# Replacements in a minibinder against a bacterial DUF3990 domain-containing protein

The target is a bacterial DUF3990 domain-containing protein: MNDRIEVYGYHGTSQTKAASILKNGFLSSDNDYDWLGTGIYFFQDAPMRAKKWATEMHPDEPAVICSLIELDNCIDLFDIMWFPILKNVYNLFDEEYRSTNRPFPKQNPSRSKAHRLDCAFFNYASQFLSRQGQIVTSIRAVFVEGECIFPDSAIFDLAHVQIAVRNPAVIKESYLV

The starting minibinder: MKEELGKMNLADLAELLEEVEDVDPELAQEAADMAKKRLVEDEPSPHVGRAVKDFLDEWAASR

Structure prediction before any mutation:
């Protein structure tokens, strides 16, 4: 209770889809290529980044939804504490594929830029932690994307914070912006 | 890859287009058309959606 973290997440979509979301609620994505696994994806505190995305994908009817999101049970990659845990979970993930002789998911470097390995891993990690009694409702990470803002800069013009919400119950309030 | 295009997700369609763009123009066009539809209809992650959109734009400009 005293450690409750709430943030604003921005979801870029179409006006038609936004109307449905506000009436019926969000639906999770279950694509096998989404970086942080199954969930509803938000740009944290970045309305213009969400607007740019919405306009690129839905140029005739862009929309952005702002949502208040609780991060109480988050795999939060903003700090380093999760990385040793995830490395250990990866060893279990890897062993499961080897012991069952299943094709190992590949990170796809093609024109799709699909993150199939990361997607499969975070879905595994979330399920594994849940079976251990650690509820995971969201995953938050920094994604470095775009081009240097000027020559030799280490600042990239599309870098952003992503939140993948796995349990819609943590989305408290939503409205068009 | 003998599956119908209707069963392929956005990333699969982009990878198919990349594979056949120089060898099977009809299949390439079908994959591109379906991928463009998926970009609008699906909720792809921004990273994948942007990458595929850029690829489709480049492919269309080269025709």
């Amino acid at each position: 209770m005293n450690d409750r973290i709430e943030v604003y997440g921005y979801h870029g979509t179409s006006q038609t889809k936004a109307a449905s979301i506000l009436k019926n609620g969000f639906l999770s994505s279950d694509n096998d290529y989404d970086w942080l696994g199954t969930g509803i994806y938000f740009f944290q505190d970045a309305p213009m980044r969400a607007k740019k995305w919405a306009t690129e994908m839905h140029p005739d009817e862009p929309a952005v939804i702002c949502s208040l999101i609780e991060l109480d049970n988050c795999i939060d990659l903003f700090d380093i504490m999760w990385f040793p845990i995830l490395k250990n979970v990866y060893n279990l993930f890897d062993e499961e594929y080897r012991s069952t002789n299943r094709p190992f998911p590949k990170q796809n470097p093609s024109r799709s830029k699909a993150h199939r390995l990361d997607c499969a891993f975070f879905n595994y990690a979330s399920q594994f932690l849940s079976r251990q009694g650690q509820i995971v409702t969201s995953i938050r990470a920094v994604f470095v994307e775009g081009e240097c803002i000027f020559p030799d800069s280490a600042i990239f013009d599309l870098a952003h914070v992503q939140i993948a919400v796995r349990n819609p119950a943590v989305i408290k309030e939503s409205y068009l912006v | 890859m003998k599956e119908e295009l209707g069963k392929m997700n956005l990333a699969d369609l982009a990878e198919l287009l990349e594979e056949v763009e120089d060898v099977d123009p009809e299949l390439a066009q079908e994959a591109a058309d379906m991928a463009k539809k998926r970009l609008v209809e699906d909720e792809p992650s921004p990273h994948v959606g942007r990458a595929v959109k850029d690829f489709l734009d480049e492919w269309a400009a080269s025709r």

All structures and binding effects described here are computed, not measured.

## R50S

What happens when binder R50, in helix 4, becomes serine?

The replacement is predicted to be tolerated, with little change either way. Arginine rests against target L158, whereas serine hydrogen-bonds to target E56, so one contact may offset the other. The starting design remains the incumbent, the best design so far, on which each new mutant is built.

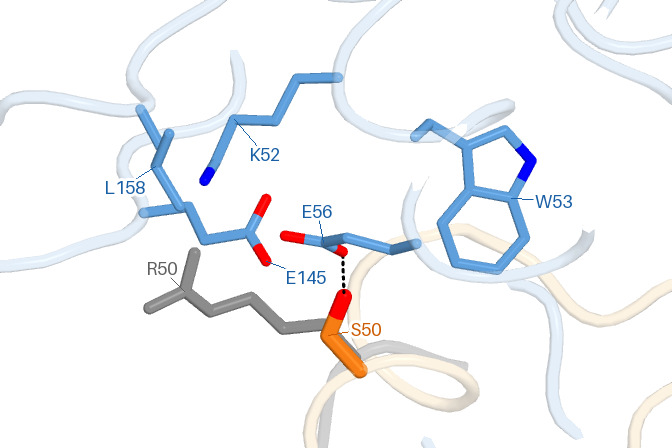
R50S, with the old side chain in gray, the new in orange, and target residues including E56 and L158 in blue. Here and below, any dashes link polar atoms that lie close in one sampled model; a bond that most other predictions lack is treated as absent in the text.

## P44Y

How does tyrosine fare in place of the binder's loop residue P44?

This mutant is a better predicted binder and becomes the incumbent. Tyrosine keeps proline's contacts with target Y33 and W53 and also reaches M57, so its larger ring probably covers this aromatic and nonpolar patch more fully. Nearby, binder E43 trades a hydrogen bond to target T13 for contact with L27, and binder S45 meets target Y41.

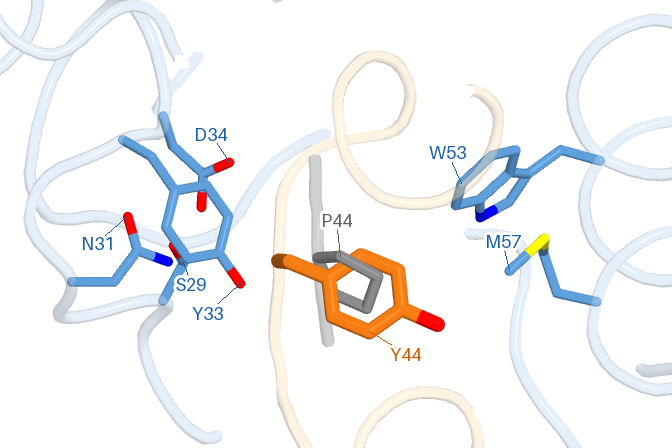
P44Y beside target Y33, W53 and M57.

## N9D

What does a negative charge do at the binder's loop position 9?

N9D is predicted to be very damaging and is dropped. Asparagine hydrogen-bonds to target D32 and lies against Y33. Aspartate lacks the amide donor and would bring one acid up to another, a plausible cause, though the mutant cannot be placed reliably on the target.

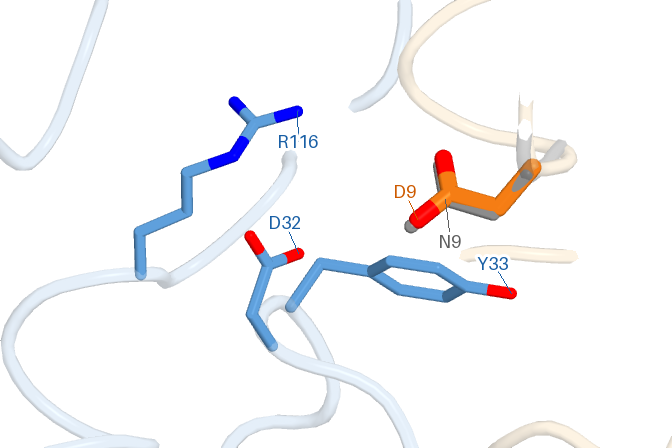
N9D near target D32, Y33 and R116.

## A11V

How does valine compare with binder A11 in helix 2?

It gives a poorer predicted binder, so alanine stays. Valine still touches target Y33 and adds S112 and A114, but binder N9 loses its hydrogen bond to target D32, and binder L10 leaves target Y33. The branched side chain may gain its contacts by displacing its neighbours.

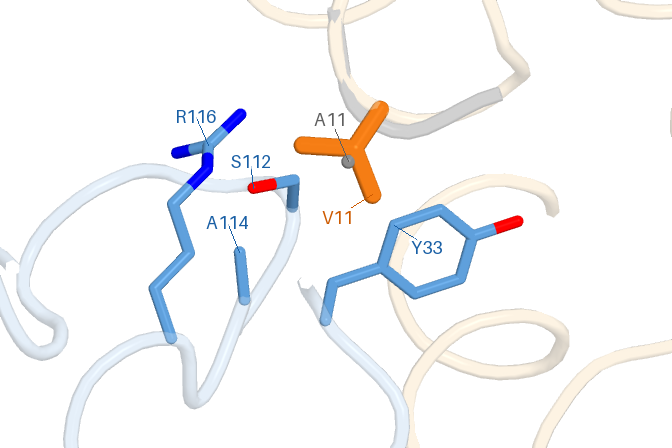
A11V among target Y33, S112 and A114.

## A14L, D54N and E58H

What follows from A14L in binder helix 2, together with D54N and E58H in helix 4?

The combination is predicted to be very harmful and is not kept. Leucine meets target S112, as alanine does. In the incumbent, E58 forms a salt bridge with target R111 and D54 grazes it, but neither replacement holds a steady contact. Removing acids from around this arginine may be costly, although the leucine could also contribute.

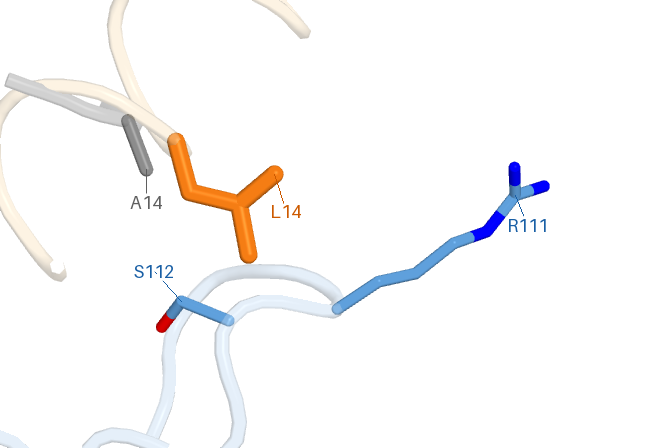
A14L beside target R111 and S112.

## E15Y, E43Q and Y44F

What if the binder takes E15Y in helix 2, with E43Q and Y44F in the loop?

The result is a much poorer predicted binder, and the incumbent stands. Y15 touches target S110 but gives up glutamate's salt bridge to R116 and hydrogen bond to S112. Binder Q43 stays against target L27 and S29 without the salt bridge to K17, while binder F44 keeps target Y33 and W53 but loses M57. The missing charge pairs are likely contributors, though no replacement is tested alone.

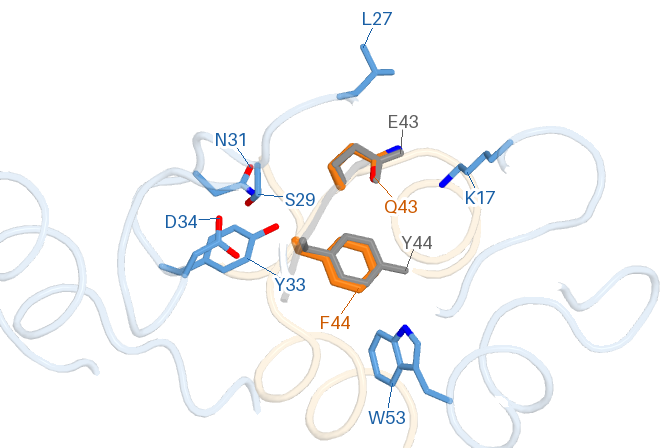
E43Q and Y44F with target K17, L27, S29, Y33 and W53.

## A11K, E18R and E58L

How does the binder respond to A11K and E18R in helix 2, plus E58L in helix 4?

This set is predicted to be severely damaging and is discarded. In the incumbent, A11 touches target Y33, binder E18 hydrogen-bonds to target S110 and the R111 backbone, and binder E58 pairs with that arginine's charge. No dependable bound structure emerges for the mutant. Its added positive charge plausibly suits this basic stretch of the target poorly.

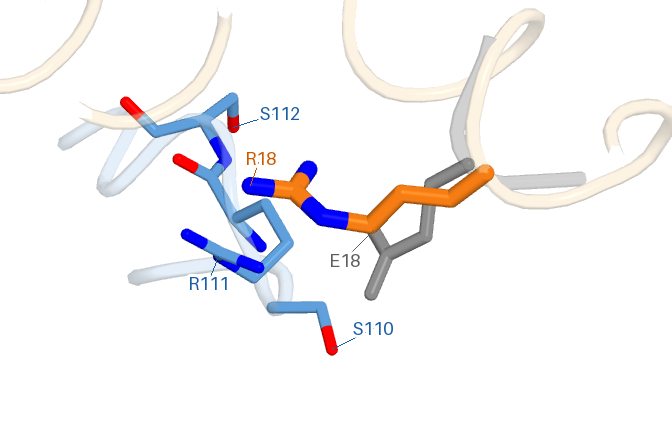
E18R near target S110, R111 and S112, with the mutant laid onto the earlier design's pose.

## E15D, H47E and R50S

What comes of combining E15D in binder helix 2 with H47E and R50S in helix 4?

Together they are predicted to be advantageous, and all three pass into the new incumbent. The shorter D15 keeps the salt bridge to target R116 while letting go of P109 and S112. Binder H47 lies against target K113, H115 and F143; glutamate retains F143, reaches W35 and hydrogen-bonds to Q162. Binder S50 gives up arginine's salt bridge to target E145, but escapes the like charge of target R49 and hydrogen-bonds to W53.

The new hydrogen bonds may explain the gain. R50S alone makes little difference in the starting design, but its share here is unknown.

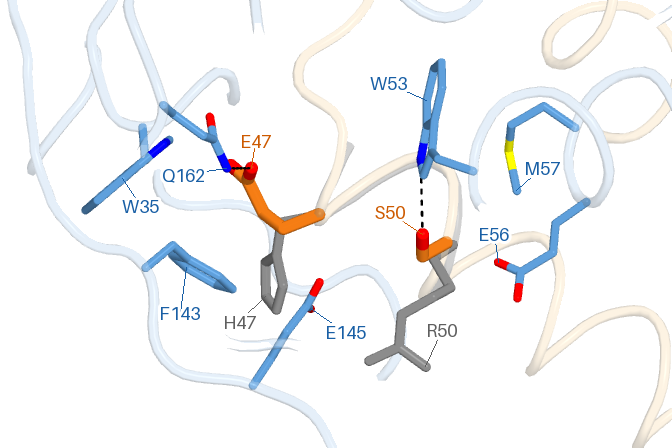
H47E and R50S with target W35, W53, F143, E145 and Q162.

## A51F

What is the effect of phenylalanine at binder position 51, in helix 4?

A51F is predicted to be highly damaging, and alanine is retained. Alanine sits against target S112 and K113, whereas phenylalanine touches only K113. Binder E43 also loses a backbone hydrogen bond to target N31, suggesting that the ring is too bulky to fit without shifting the binder.

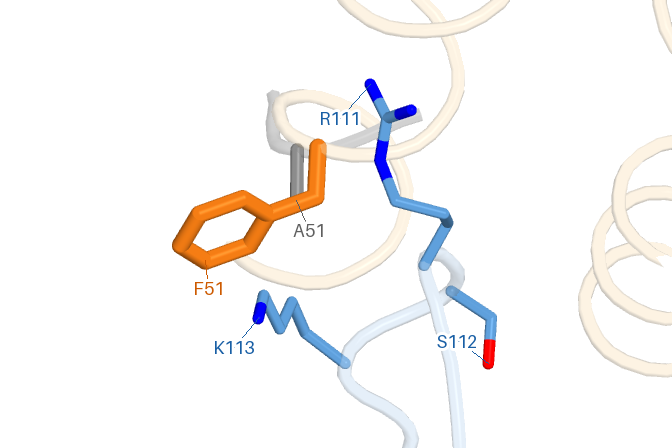
A51F beside target R111, S112 and K113.

## S45D

How does aspartate do in place of the binder's loop residue S45?

The mutant is a poorer predicted binder and is set aside. Serine hydrogen-bonds to target D34 through both backbone and side chain. Aspartate keeps the backbone bond and adds one to the backbone of target W35, but puts a negative charge beside D34. That repulsion and the lost hydroxyl probably outweigh the new bond.

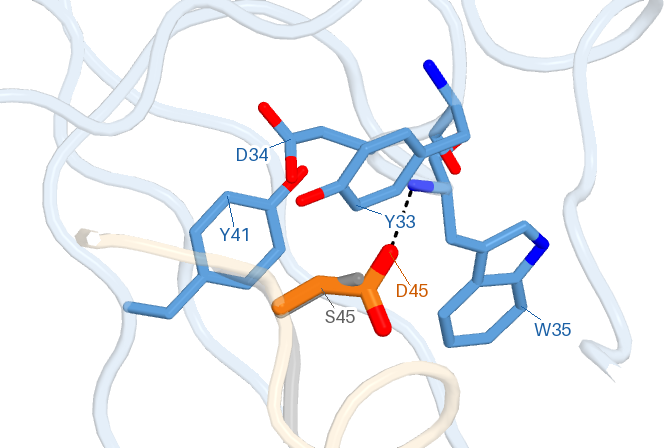
S45D with target D34, W35 and Y41.

## V40Y, Y44Q and V52Y

What do V40Y in helix 3, Y44Q in the loop and V52Y in helix 4 do to the binder?

They are predicted to be very harmful together, leaving the incumbent in place. Binder Y40 touches target M57 but loses valine's backbone hydrogen bond to K17. Binder Q44 hydrogen-bonds to target Y33 and keeps W53, without tyrosine's packing against Y33 and M57. Binder Y52 extends from target S112 to Y33 and A114. The hydrogen bonds from binder P46 and S50 to target W53 also disappear, so a disturbed fit around that tryptophan may be part of the cost.

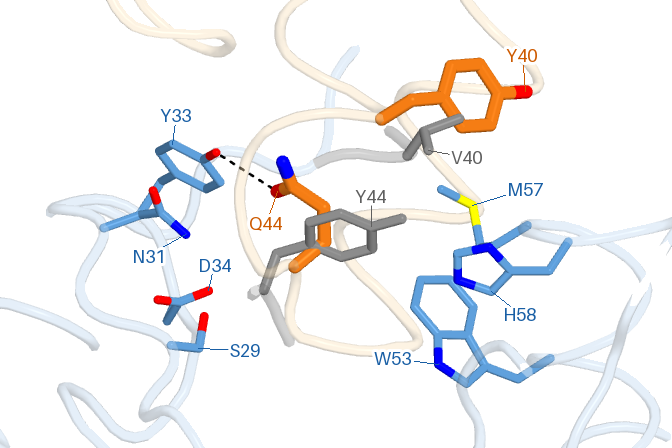
Y44Q and V40Y near target Y33, W53 and M57.

## N9Y

What about tyrosine at the binder's loop position 9?

N9Y yields a far poorer predicted binder and is not adopted. The ring lies along target N31, D32 and Y33 and hydrogen-bonds to D30, but asparagine's bond to D32 is gone. Binder L10 also leaves target Y33, though new backbone bonds form nearby. Taken with N9D, this suggests that the site prefers a compact, neutral hydrogen-bond donor.

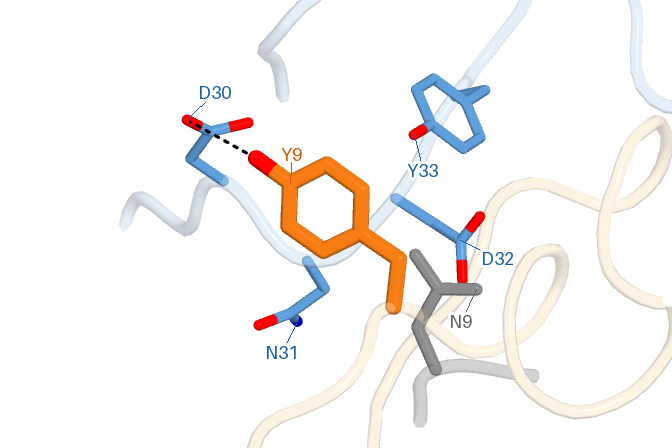
N9Y beside target D30, N31, D32 and Y33.

## Y44L, S45F and E58W

How do Y44L and S45F in the binder's loop fare alongside E58W in helix 4?

The trio is predicted to be strongly damaging, and none is kept. Leucine retains only target W53 from tyrosine's patch. Phenylalanine spreads over target residues including W35 and Y41 but forfeits serine's hydrogen bonds to D34, and tryptophan merely brushes target R111 where glutamate forms a salt bridge. The added nonpolar contact apparently cannot make up for these losses.

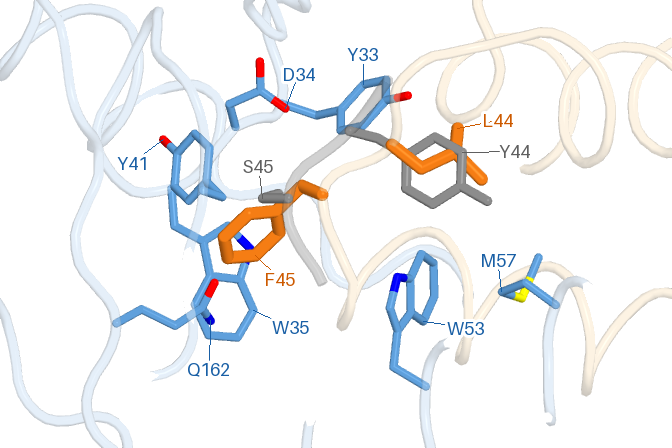
S45F and Y44L with target Y33, D34, W35, Y41 and W53.

## D42Y

What happens when the binder's loop residue D42 becomes tyrosine?

This replacement is predicted to be very harmful, so aspartate remains. D42 hydrogen-bonds to target K17 through its backbone, which tyrosine could in principle also do. The mutant has no trustworthy placement on the target, and the contacts do not explain the loss.

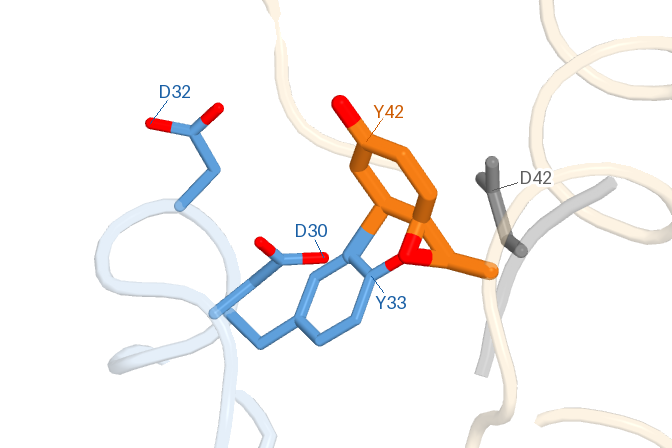
D42Y near target D30, D32 and Y33.

## V48A

How does alanine compare with binder V48 in helix 4?

V48A is predicted to be helpful, making this mutant the incumbent. Alanine touches target Y33, as valine does. Elsewhere, binder A14 and D15 regain contact with target S112 as binder A51 loses it, and the backbone of binder E41 hydrogen-bonds to target K17. The smaller side chain may let the surrounding helices settle more favorably.

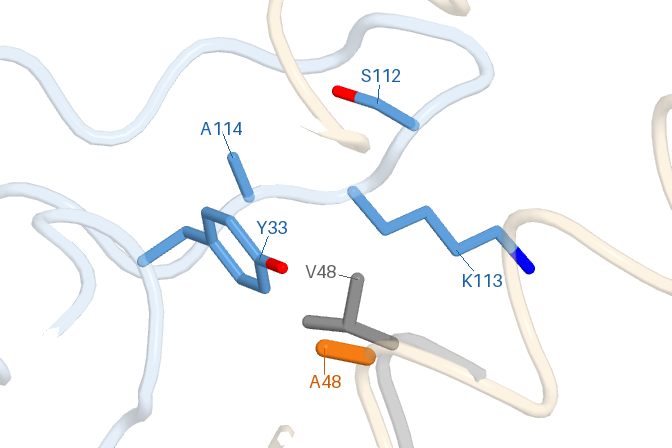
V48A with target Y33, S112, K113 and A114.

## V40I, S45T and E47Q

What results from V40I in binder helix 3, S45T in the loop and E47Q in helix 4?

The mutant is a poorer predicted binder, and the incumbent is unchanged. Isoleucine preserves the backbone bond to target K17. Threonine keeps the backbone bond to target D34 but loses serine's side-chain bond. Glutamine still hydrogen-bonds to target Q162 and adds E145, while losing glutamate's hydrogen bonds to W35 and contact with F143. These sites seem sensitive even to conservative replacements, although the individual effects cannot be separated.

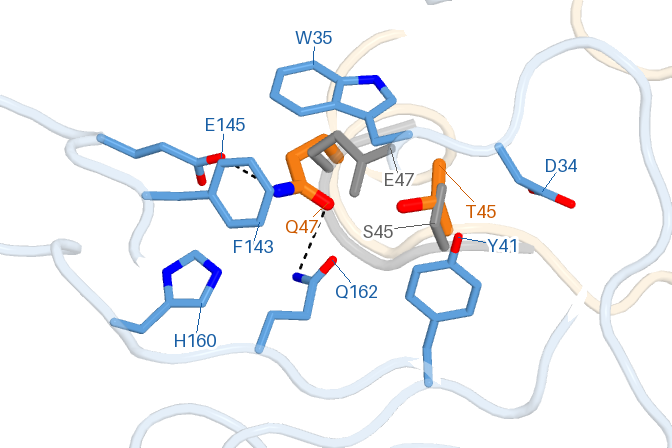
S45T and E47Q among target D34, W35, F143, E145 and Q162.

## S45Y

What does tyrosine do at the binder's loop position 45?

S45Y is predicted to be severely harmful, and serine stays. Tyrosine only skims target S29 and Y41, and the hydrogen bonds to D34 vanish. Binder E47 also loses its bond to the backbone of target W35. The ring probably cannot fit serine's site and pushes the binder into another position.

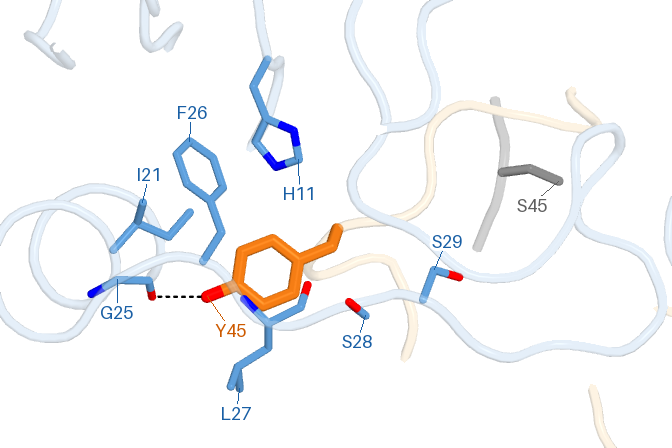
S45Y near target L27, S28 and S29, with the old binder laid onto the new pose.

## The final design

The best design overall carries E15D, P44Y, H47E, V48A and R50S. It is a far better predicted binder than the start, with a confidently modelled interface.

Its sequence: MKEELGKMNLADLADLLEEVEDVDPELAQEAADMAKKRLVEDEYSPEAGSAVKDFLDEWAASR

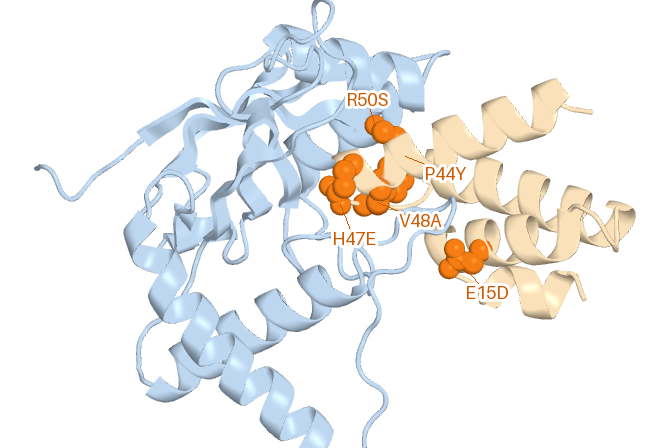
The final complex, with the target in pale blue, the binder in pale orange and side chains that differ from the start as orange spheres.

## What does this target want from a binder?

The predictions favor a close fit where the binder's loop enters helix 4. Tyrosine at 44 covers target Y33, W53 and M57, serine at 45 hydrogen-bonds to target D34, and proline at 46 lies against target Y41, F43 and W53. Glutamate at 47 and serine at 50, favored as part of a combined replacement, bond to target W35, Q162 and W53.

Around this core, they favor asparagine at binder position 9 facing target D32, and alanine over the larger residues tried at 11, 48 and 51. Acids at binder positions 15, 43 and 58 pair with target R116, K17 and R111, respectively, though the evidence for their importance comes from combined replacements.

The predictions argue against acids at binder positions 9 and 45, where they face target aspartates, and against aromatic rings at 9, 42, 45 and 51.